# A nanobody against the helical face of phage tail protein E

The surface that this nanobody covers on phage tail protein E, from Pasteurellaceae, is built mostly from helices. Their isoleucine, leucine and phenylalanine side chains form a nonpolar patch, bordered by charged residues and a short loop with exposed backbone.

The target sequence, which may be one domain of the protein: MSDVIVALYFPIQDGEGKTITELKIRRPKAKDIRKMKGSTDIEQSISLLSIVTGLVPEDLDELDIADFKRAAEVVEKMQKGKLN

The starting nanobody: EVQLVESGGGLVQPGGSLRLSCAASGFDFSAHPMSWVRQAPGKGLEWIGRINIRGGTIYNPSLKSLVTISRDNSKNTLYLQMNSLRAEDTATYYCARNLYLFGLFNPGSLDGLDYWGQGTTVTVSS

Predicted structure:
Amino acid sequence: MSDVIVALYFPIQDGEGKTITELKIRRPKAKDIRKMKGSTDIEQSISLLSIVTGLVPEDLDELDIADFKRAAEVVEKMQKGKLN
Amino acid sequence: EVQLVESGGGLVQPGGSLRLSCAASGFDFSAHPMSWVRQAPGKGLEWIGRINIRGGTIYNPSLKSLVTISRDNSKNTLYLQMNSLRAEDTATYYCARNLYLFGLFNPGSLDGLDYWGQGTTVTVSS
């Protein structure tokens, strides 16, 4: 598996009060992009991250901006297809 | 084989309007953000704007009032509408595919433009 783990600097809570300390990000597929929702780039970024982590957008909305930027950059790098 | 083919360029008088088209093939157009970039004679590349896969746009602030980017995913076509054209708008206009789905942190970056069309030339002259 080529999943990437992003350990959060600032853990978040899910809707049931469980602490989320990391994101496990799988590589996006074409079907994930088709399912991605939102009109703005930020909404679409949260939607795609939700799809590839399995977390609901509402939980991801609570991410510290530093952790969000790191997670978004992981997904961005996956879009490049770079191996090195 | 990704192909992007611009059309609609030509000679136009100052104050005129022009709509450029970019026909895309060889990839899933609906799954990629797209950008317009221009290059005036003897100048560097200037980013015009990008459009995400749902039609949301981000523009170069200096051009925002003069241009409109749209897309028709059913026709695999990207558009650039330009109004109130001036001599300084004389340039070769390129469409390009964005590798990056989001322009959150550097929307004007050319880094993610992985395929470019051949360009279409617009000349604004009286």
């Amino acid at each position: 598996m080529s999943d990437v783990i992003v350990a959060l600097y600032f853990p978040i809570q899910d809707g049931e009060g469980k602490t989320i300390t990391e994101l496990k990000i799988r590589r996006p597929k074409a079907k994930d992009i088709r399912k991605m929702k939102g009109s703005t780039d930020i909404e679409q970024s949260i939607s795609l991250l939700s799809i590839v982590t399995g977390l609901v957008p509402e939980d991801l909305d609570e991410l510290d901006i530093a952790d969000f930027k790191r997670a978004a950059e992981v997904v961005e790098k996956m879009q490049k297809g770079k191996l090195n | 084989e990704v192909q992007l083919v611009e059309s609609g360029g030509g000679l136009v008088q100052p104050g005129g309007s022009l709509r450029l088209s970019c026909a895309a093939s060889g990839f899933d157009f609906s799954a990629h953000p797209m950008s317009w970039v221009r290059q005036a004679p003897g100048k560097g590349l200037e980013w015009i704007g990008r459009i995400n896969i749902r039609g949301g746009t981000i523009y170069n602030p200096s051009l925002k009032s003069l241009v409109t980017i749209s897309r028709d995913n059913s026709k695999n076509t990207l558009y650039l509408q330009m109004n109130s054209l001036r001599a300084e708008d004389t340039a070769t206009y390129y469409c390009a595919r964005n590798l990056y789905l989001f322009g959150l942190f550097n929307p004007g970056s050319l880094d993610g433009l992985d395929y470019w069309g051949q360009g279409t030339t617009v000349t604004v002259s009286s």

Residues are numbered sequentially along each chain, with no antibody numbering scheme. All structures and changes in binding described here are computed predictions, and none is measured. Each design is made from the incumbent, the best design so far, and its substitutions are carried forward only if it replaces that incumbent.

## The rim of the helical patch

Once Y100L is made in CDR3, the binder is predicted to grip the target about as tightly as the starting design does. The tyrosine only grazes target E76 and Q79, whereas the leucine rests against target I33 and forms a backbone hydrogen bond to Q79. These new contacts bring no evident net gain, and Y100 stays.

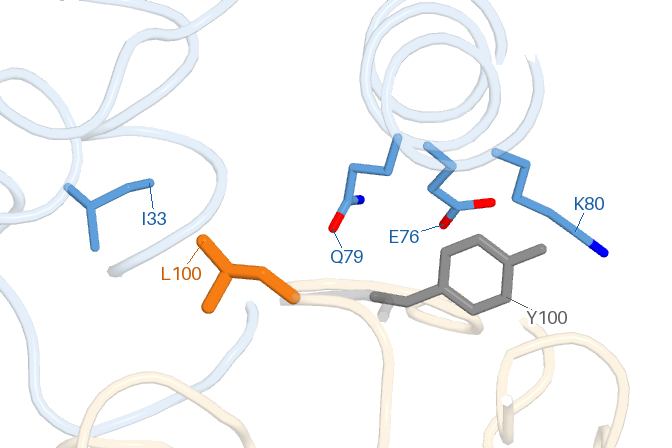
Y100L beside target I33, E76, Q79 and K80, with the old side chain in gray, the new one in orange and target residues in blue. Here and below, any dashes link polar atoms that lie close in one sampled model; the text goes by what most predictions agree on, which may be fewer bonds.

Judged against the incumbent, S30E in CDR1 confers no appreciable change in predicted binding. The serine lies just within reach of target R34. A glutamate could in principle pair with that arginine, but this one finds no lasting partner on the target, and the serine is kept.

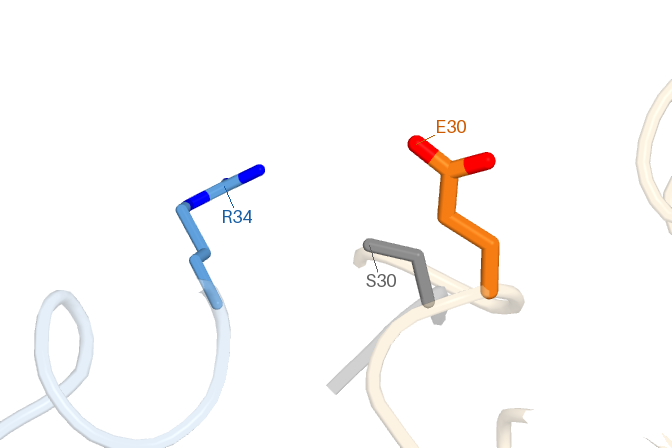
S30E shown with target R34.

If L99Y is introduced into CDR3, binding is expected to stay about the same. The leucine lies against target Q79 and K80, while the tyrosine keeps only the K80 contact. This edge of the site seems to accept either bulky side chain, and the incumbent stands.

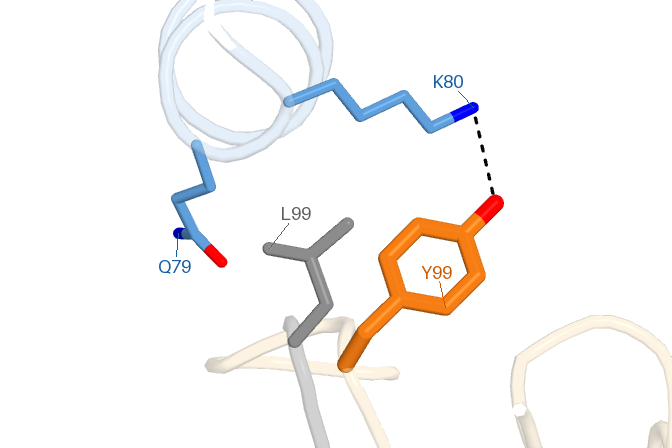
L99Y shown with target Q79 and K80.

## The nonpolar patch and its flanks

Once R54N+L101G+G112S is made, the modelled binder grips the target more loosely than the incumbent does. In the incumbent, R54 of CDR2 hydrogen-bonds to the backbone of target M36. In CDR3, L101 nestles against target M36 and L48, and G112 has no stable contact. The variant cannot be placed reliably on the target. Losing the hydrogen bond or the leucine's packing could explain the decline, but the substitutions cannot be judged separately, and none is kept.

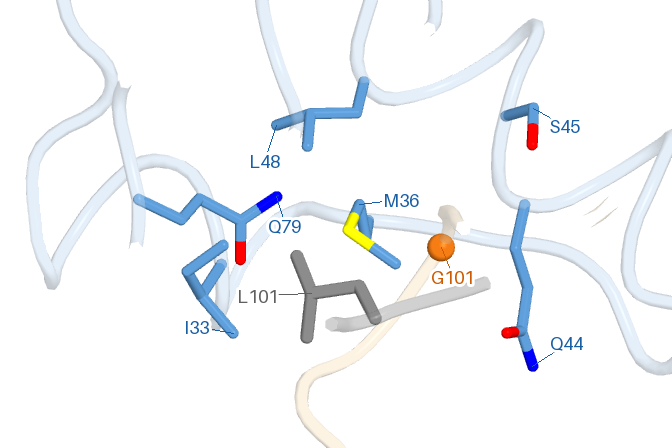
L101G among target I33, M36, Q44, S45, L48 and Q79.

Judged against the incumbent, L104F in CDR3 leaves computed binding essentially unchanged. The phenylalanine preserves the leucine's contacts with target D41, I42 and F68 and adds S45, while binder F105 now reaches target A72. There appears to be room for a ring here but little reward for it, so the leucine remains.

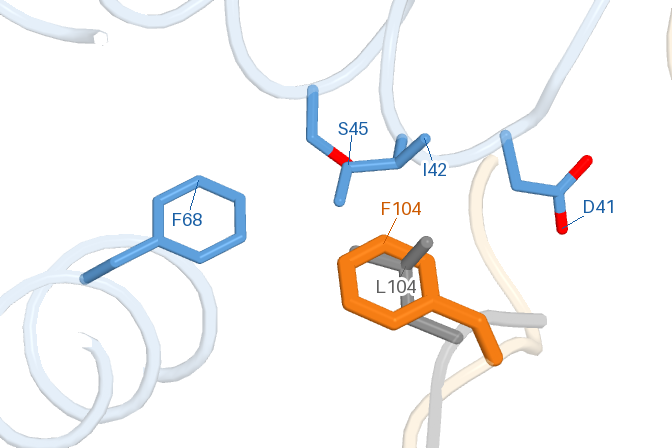
L104F among target D41, I42, S45 and F68.

If A31L+F102G+G112S is introduced, binding is predicted to improve. In CDR1, the alanine scarcely reaches target I33, whereas the longer leucine settles against both I33 and R34. In CDR3, position 102 only brushes target E76 with or without its ring, and S112 comes into light contact with the same glutamate. The added nonpolar packing at 31 is a plausible source of the gain, although moving a glycine within CDR3 may also help that loop fit. This design becomes the incumbent.

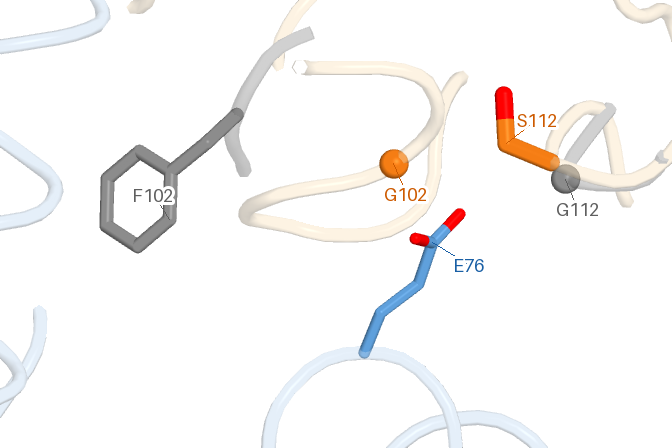
F102G and G112S near target E76, with the old binder laid onto the new pose.

Once L104Y is made, the binder is expected to hold the target about as tightly as the new incumbent does. The tyrosine keeps the contact with target D41 but gives up I42 and F68, while binder F105 picks up I42. That neighbour may be compensating for the lost packing. L104 is retained.

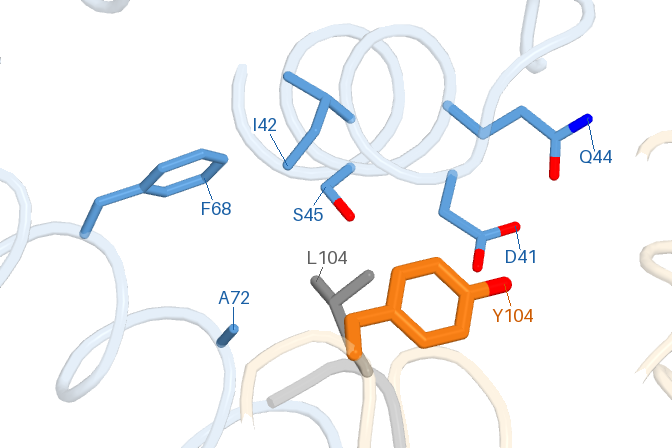
L104Y among target D41, I42, Q44, S45, F68 and A72.

## The target's short loop and adjoining helices

Judged against the incumbent, N52S+L104G+S112P confers greatly diminished binding in the prediction. N52 of CDR2 hydrogen-bonds to the backbone of target S39 and to D41 and Q44, a network that a shorter serine may be unable to span. Glycine at 104 removes the side chain that covers target I42 and F68, and proline at 112 constrains the CDR3 backbone near target E76. No dependable bound structure emerges to show which matters most, and the design is dropped.

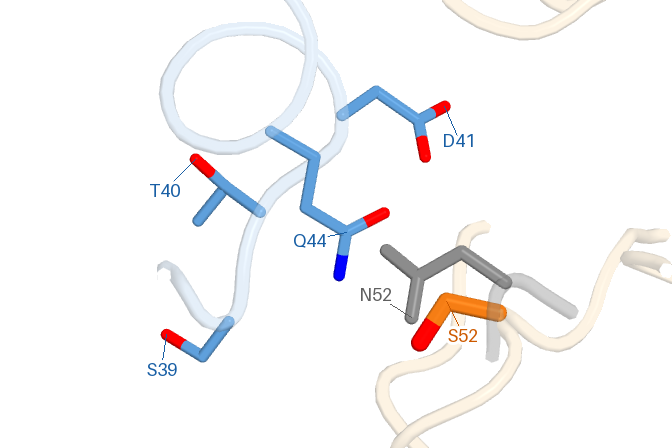
N52S beside target S39, T40, D41 and Q44.

If L31Q alone is introduced, predicted binding weakens sharply. The incumbent's leucine lies on target I33 and R34, but with glutamine the binder's placement becomes uncertain. A polar amide is probably a poor partner for an isoleucine and the hydrocarbon stem of an arginine. L31 stays.

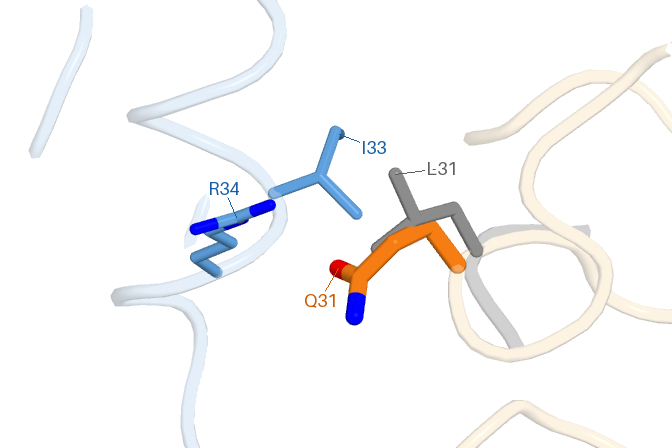
L31Q beside target I33 and R34.

Once I53F+G102Y+D111E is made, the binder is predicted to grip more loosely than the incumbent does. In CDR2, F53 keeps the isoleucine's contact with target M36 and adds Q44. Y102 turns a glancing approach to target E76 into a backbone hydrogen bond, and position 111 still only skims target K80. The contacts do not explain the loss, and all three substitutions are discarded.

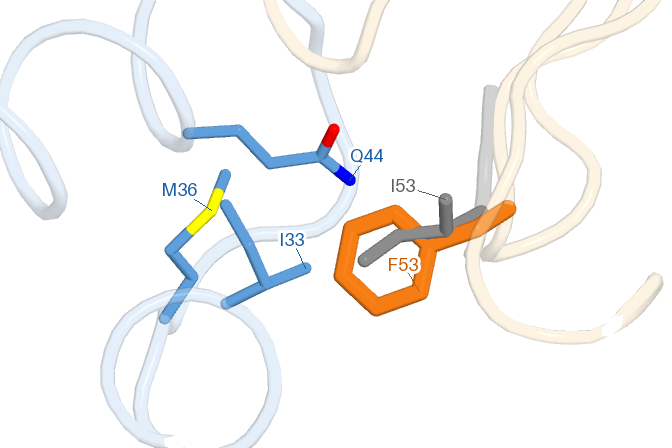
I53F beside target I33, M36 and Q44.

Judged against the incumbent, R54E+Y100K+L101G confers much weaker computed binding. In the incumbent, R54 bonds to the backbone of target M36, Y100 now lies against target I33 and Q79 with a backbone hydrogen bond to the latter, and L101 sits among target S45, L48 and V75. The variant has no trustworthy docked position and is set aside. Glutamate cannot donate hydrogen bonds as arginine does, lysine brings charge toward a nonpolar surface, and glycine leaves the leucine's space empty, so any of them could contribute.

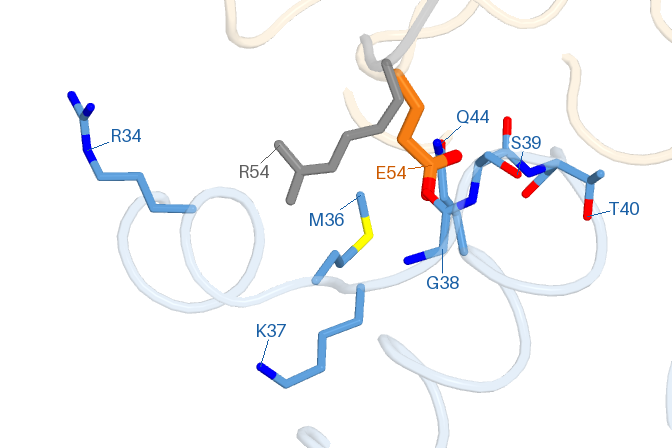
R54E near target R34, M36, K37, G38, S39, T40 and Q44, with the variant laid onto the earlier design's pose.

If N52K is introduced by itself, binding is expected to weaken greatly. The asparagine's hydrogen bonds to target S39, D41 and Q44 give way to a complex that cannot be modelled with confidence. Although lysine might seem a natural partner for target D41, the site probably needs a compact amide that both donates and accepts hydrogen bonds. N52 is kept.

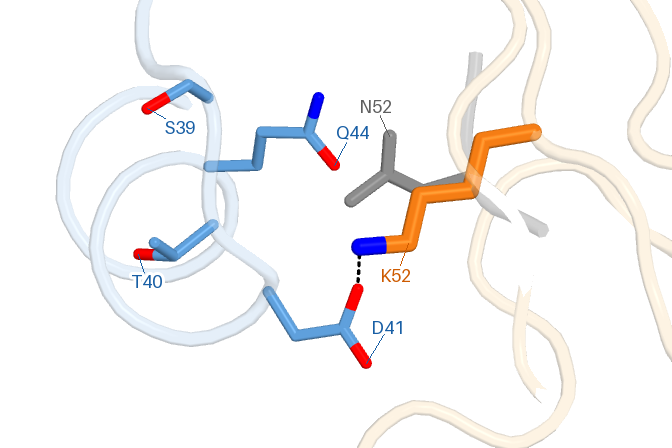
N52K beside target S39, T40, D41 and Q44.

Once L31M is made, the modelled grip is looser than the incumbent's. Methionine covers target I33 and R34 as leucine does, but the salt bridge between binder D28 and target R34 disappears. Nonpolar character alone seems insufficient here, and the branched leucine, which stays, may better accommodate the neighbouring ion pair.

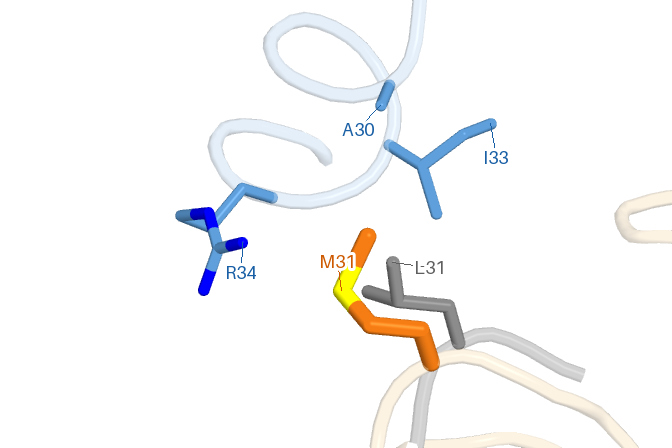
L31M beside target A30, I33 and R34.

## The charged borders at target K80 and D41

Judged against the incumbent, D111S in CDR3 confers improved predicted binding. The aspartate forms a salt bridge with target K80 in the starting design, but in the incumbent it hardly meets that lysine, and the serine's contact is just as faint. The contacts therefore offer no direct explanation, though shedding a poorly paired charge may help. The serine is carried forward in the new incumbent.

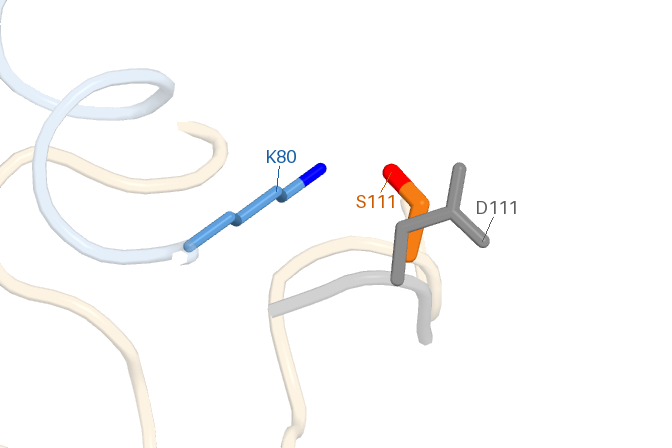
D111S shown with target K80.

If N52F+L99K+S111D is introduced, computed binding falls steeply. Phenylalanine cannot reproduce the side-chain hydrogen bonds of binder N52. Lysine at 99 puts a positive charge where leucine leans on target E76, Q79 and K80, and S111D reverses the preceding gain. With no reliable structure for the variant, the share of each is unknown. The incumbent is unchanged.

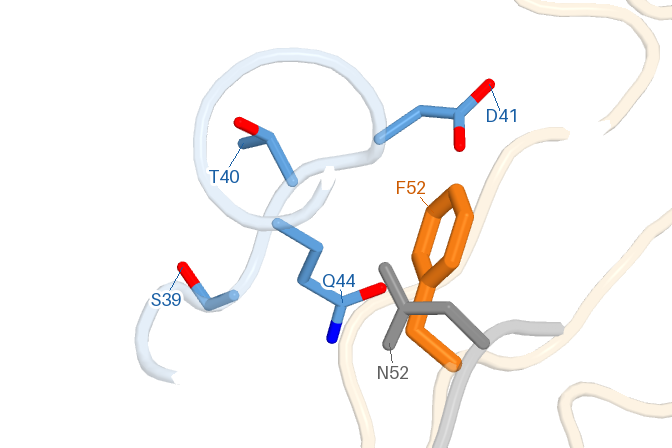
N52F beside target S39, T40, D41 and Q44.

Once R50H+R54V+G102R is made, the binder is predicted to grip far more loosely than the incumbent does. In CDR2, the salt bridge from R50 to target D41 dwindles to a slight touch from histidine, and V54 rests on target S39 in place of the arginine's bond to the M36 backbone. Binder R102 takes over the pairing with target D41, and binder L101 gains a backbone hydrogen bond to target Q79. However, binder N52 loses its hydrogen bond to target Q44, while binder I53 and L99 lose their packing against target M36 and E76, respectively. A replacement salt bridge apparently cannot offset this wider disturbance, and the design is rejected.

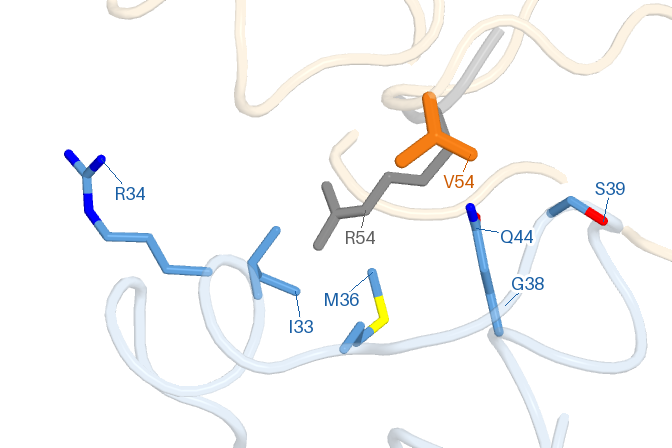
R54V among target I33, R34, M36, G38, S39 and Q44.

## The flanks of CDR3 and CDR2

Judged against the incumbent, N98V+Y100L+L113M in CDR3 confers improved modelled binding. Positions 98 and 113 make no persistent contact with the target before or after. L100 retains the packing against target I33 and the backbone hydrogen bond to Q79, but no longer lies against Q79. Elsewhere, binder R54 gains a hydrogen bond to the backbone of target R34, L101 reaches target L49, and L104 reaches target S45. Since Y100L alone is neutral in the starting design, the gain may reflect a reshaping of the loop by the combination. All three substitutions enter the incumbent.

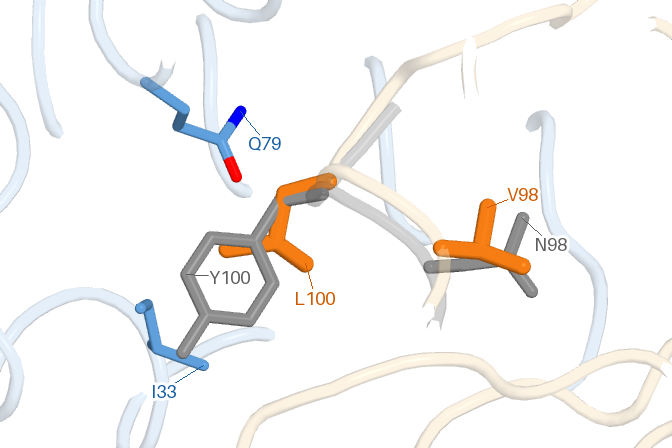
Y100L and N98V shown with target I33 and Q79.

If I58T is introduced into CDR2, binding is expected to stay about the same. Isoleucine and threonine each only graze target D41, which suggests that this peripheral position contributes little. I58 remains.

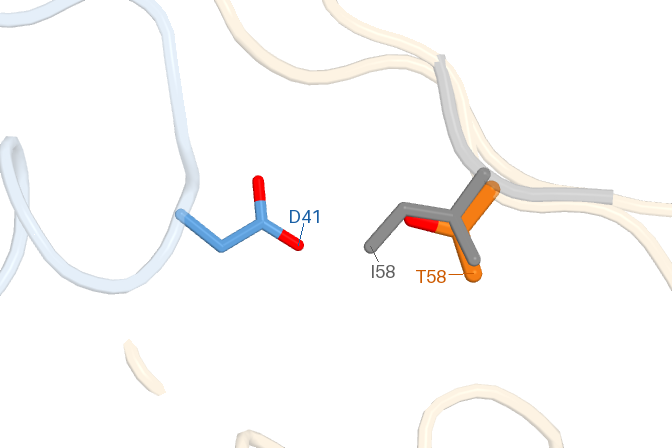
I58T shown with target D41.

## The interface as a whole

The best design overall carries A31L+N98V+Y100L+F102G+D111S+G112S+L113M. It is predicted to bind far better than the starting nanobody, with moderate confidence in the modelled interface.

Its sequence: EVQLVESGGGLVQPGGSLRLSCAASGFDFSLHPMSWVRQAPGKGLEWIGRINIRGGTIYNPSLKSLVTISRDNSKNTLYLQMNSLRAEDTATYYCARVLLLGGLFNPGSLSSMDYWGQGTTVTVSS

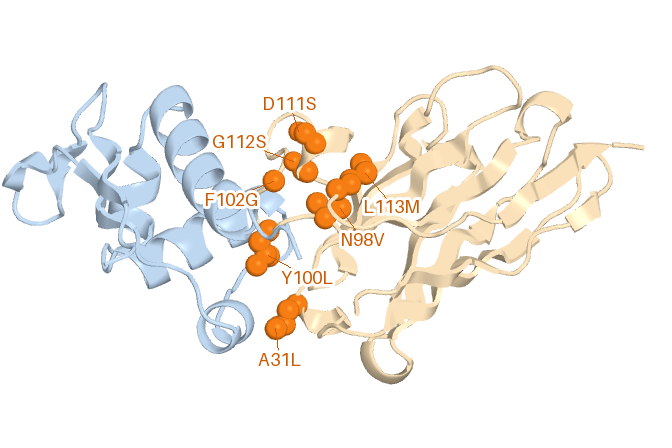
The whole final complex, with the target in pale blue, the binder in pale orange and side chains that differ from the start as orange spheres.

The predictions favor a binder that meets the target's short loop and the adjoining helix with precise polar chemistry from CDR2. The clearest requirement is asparagine at 52, bonded to target S39, D41 and Q44. Around it, binder R50 pairs with target D41, I53 covers target M36, and R54 bonds to the backbone of target R34 and M36, although these positions are varied only in combinations. In CDR1, leucine is preferred at 31, where it finally rests on target A30 and I33, beside the salt bridge from binder D28 to target R34.

Across the helices, the favored CDR3 is nonpolar. Leucines at 99 and 100 cover the rim, L101 fits among target S45, L48, L49, A72 and V75, and L104 and F105 share target I42 and F68. Aromatic rings are tolerated at 99, 100 and 104 without predicted benefit. Serine is preferred to aspartate at 111, and serine at 112 hydrogen-bonds to target E76.

The predictions argue against lysine at 52 and glutamine or methionine at 31. Less directly, they also argue against other replacements of binder N52, giving up the CDR2 arginines, or cutting L101 or L104 back to glycine.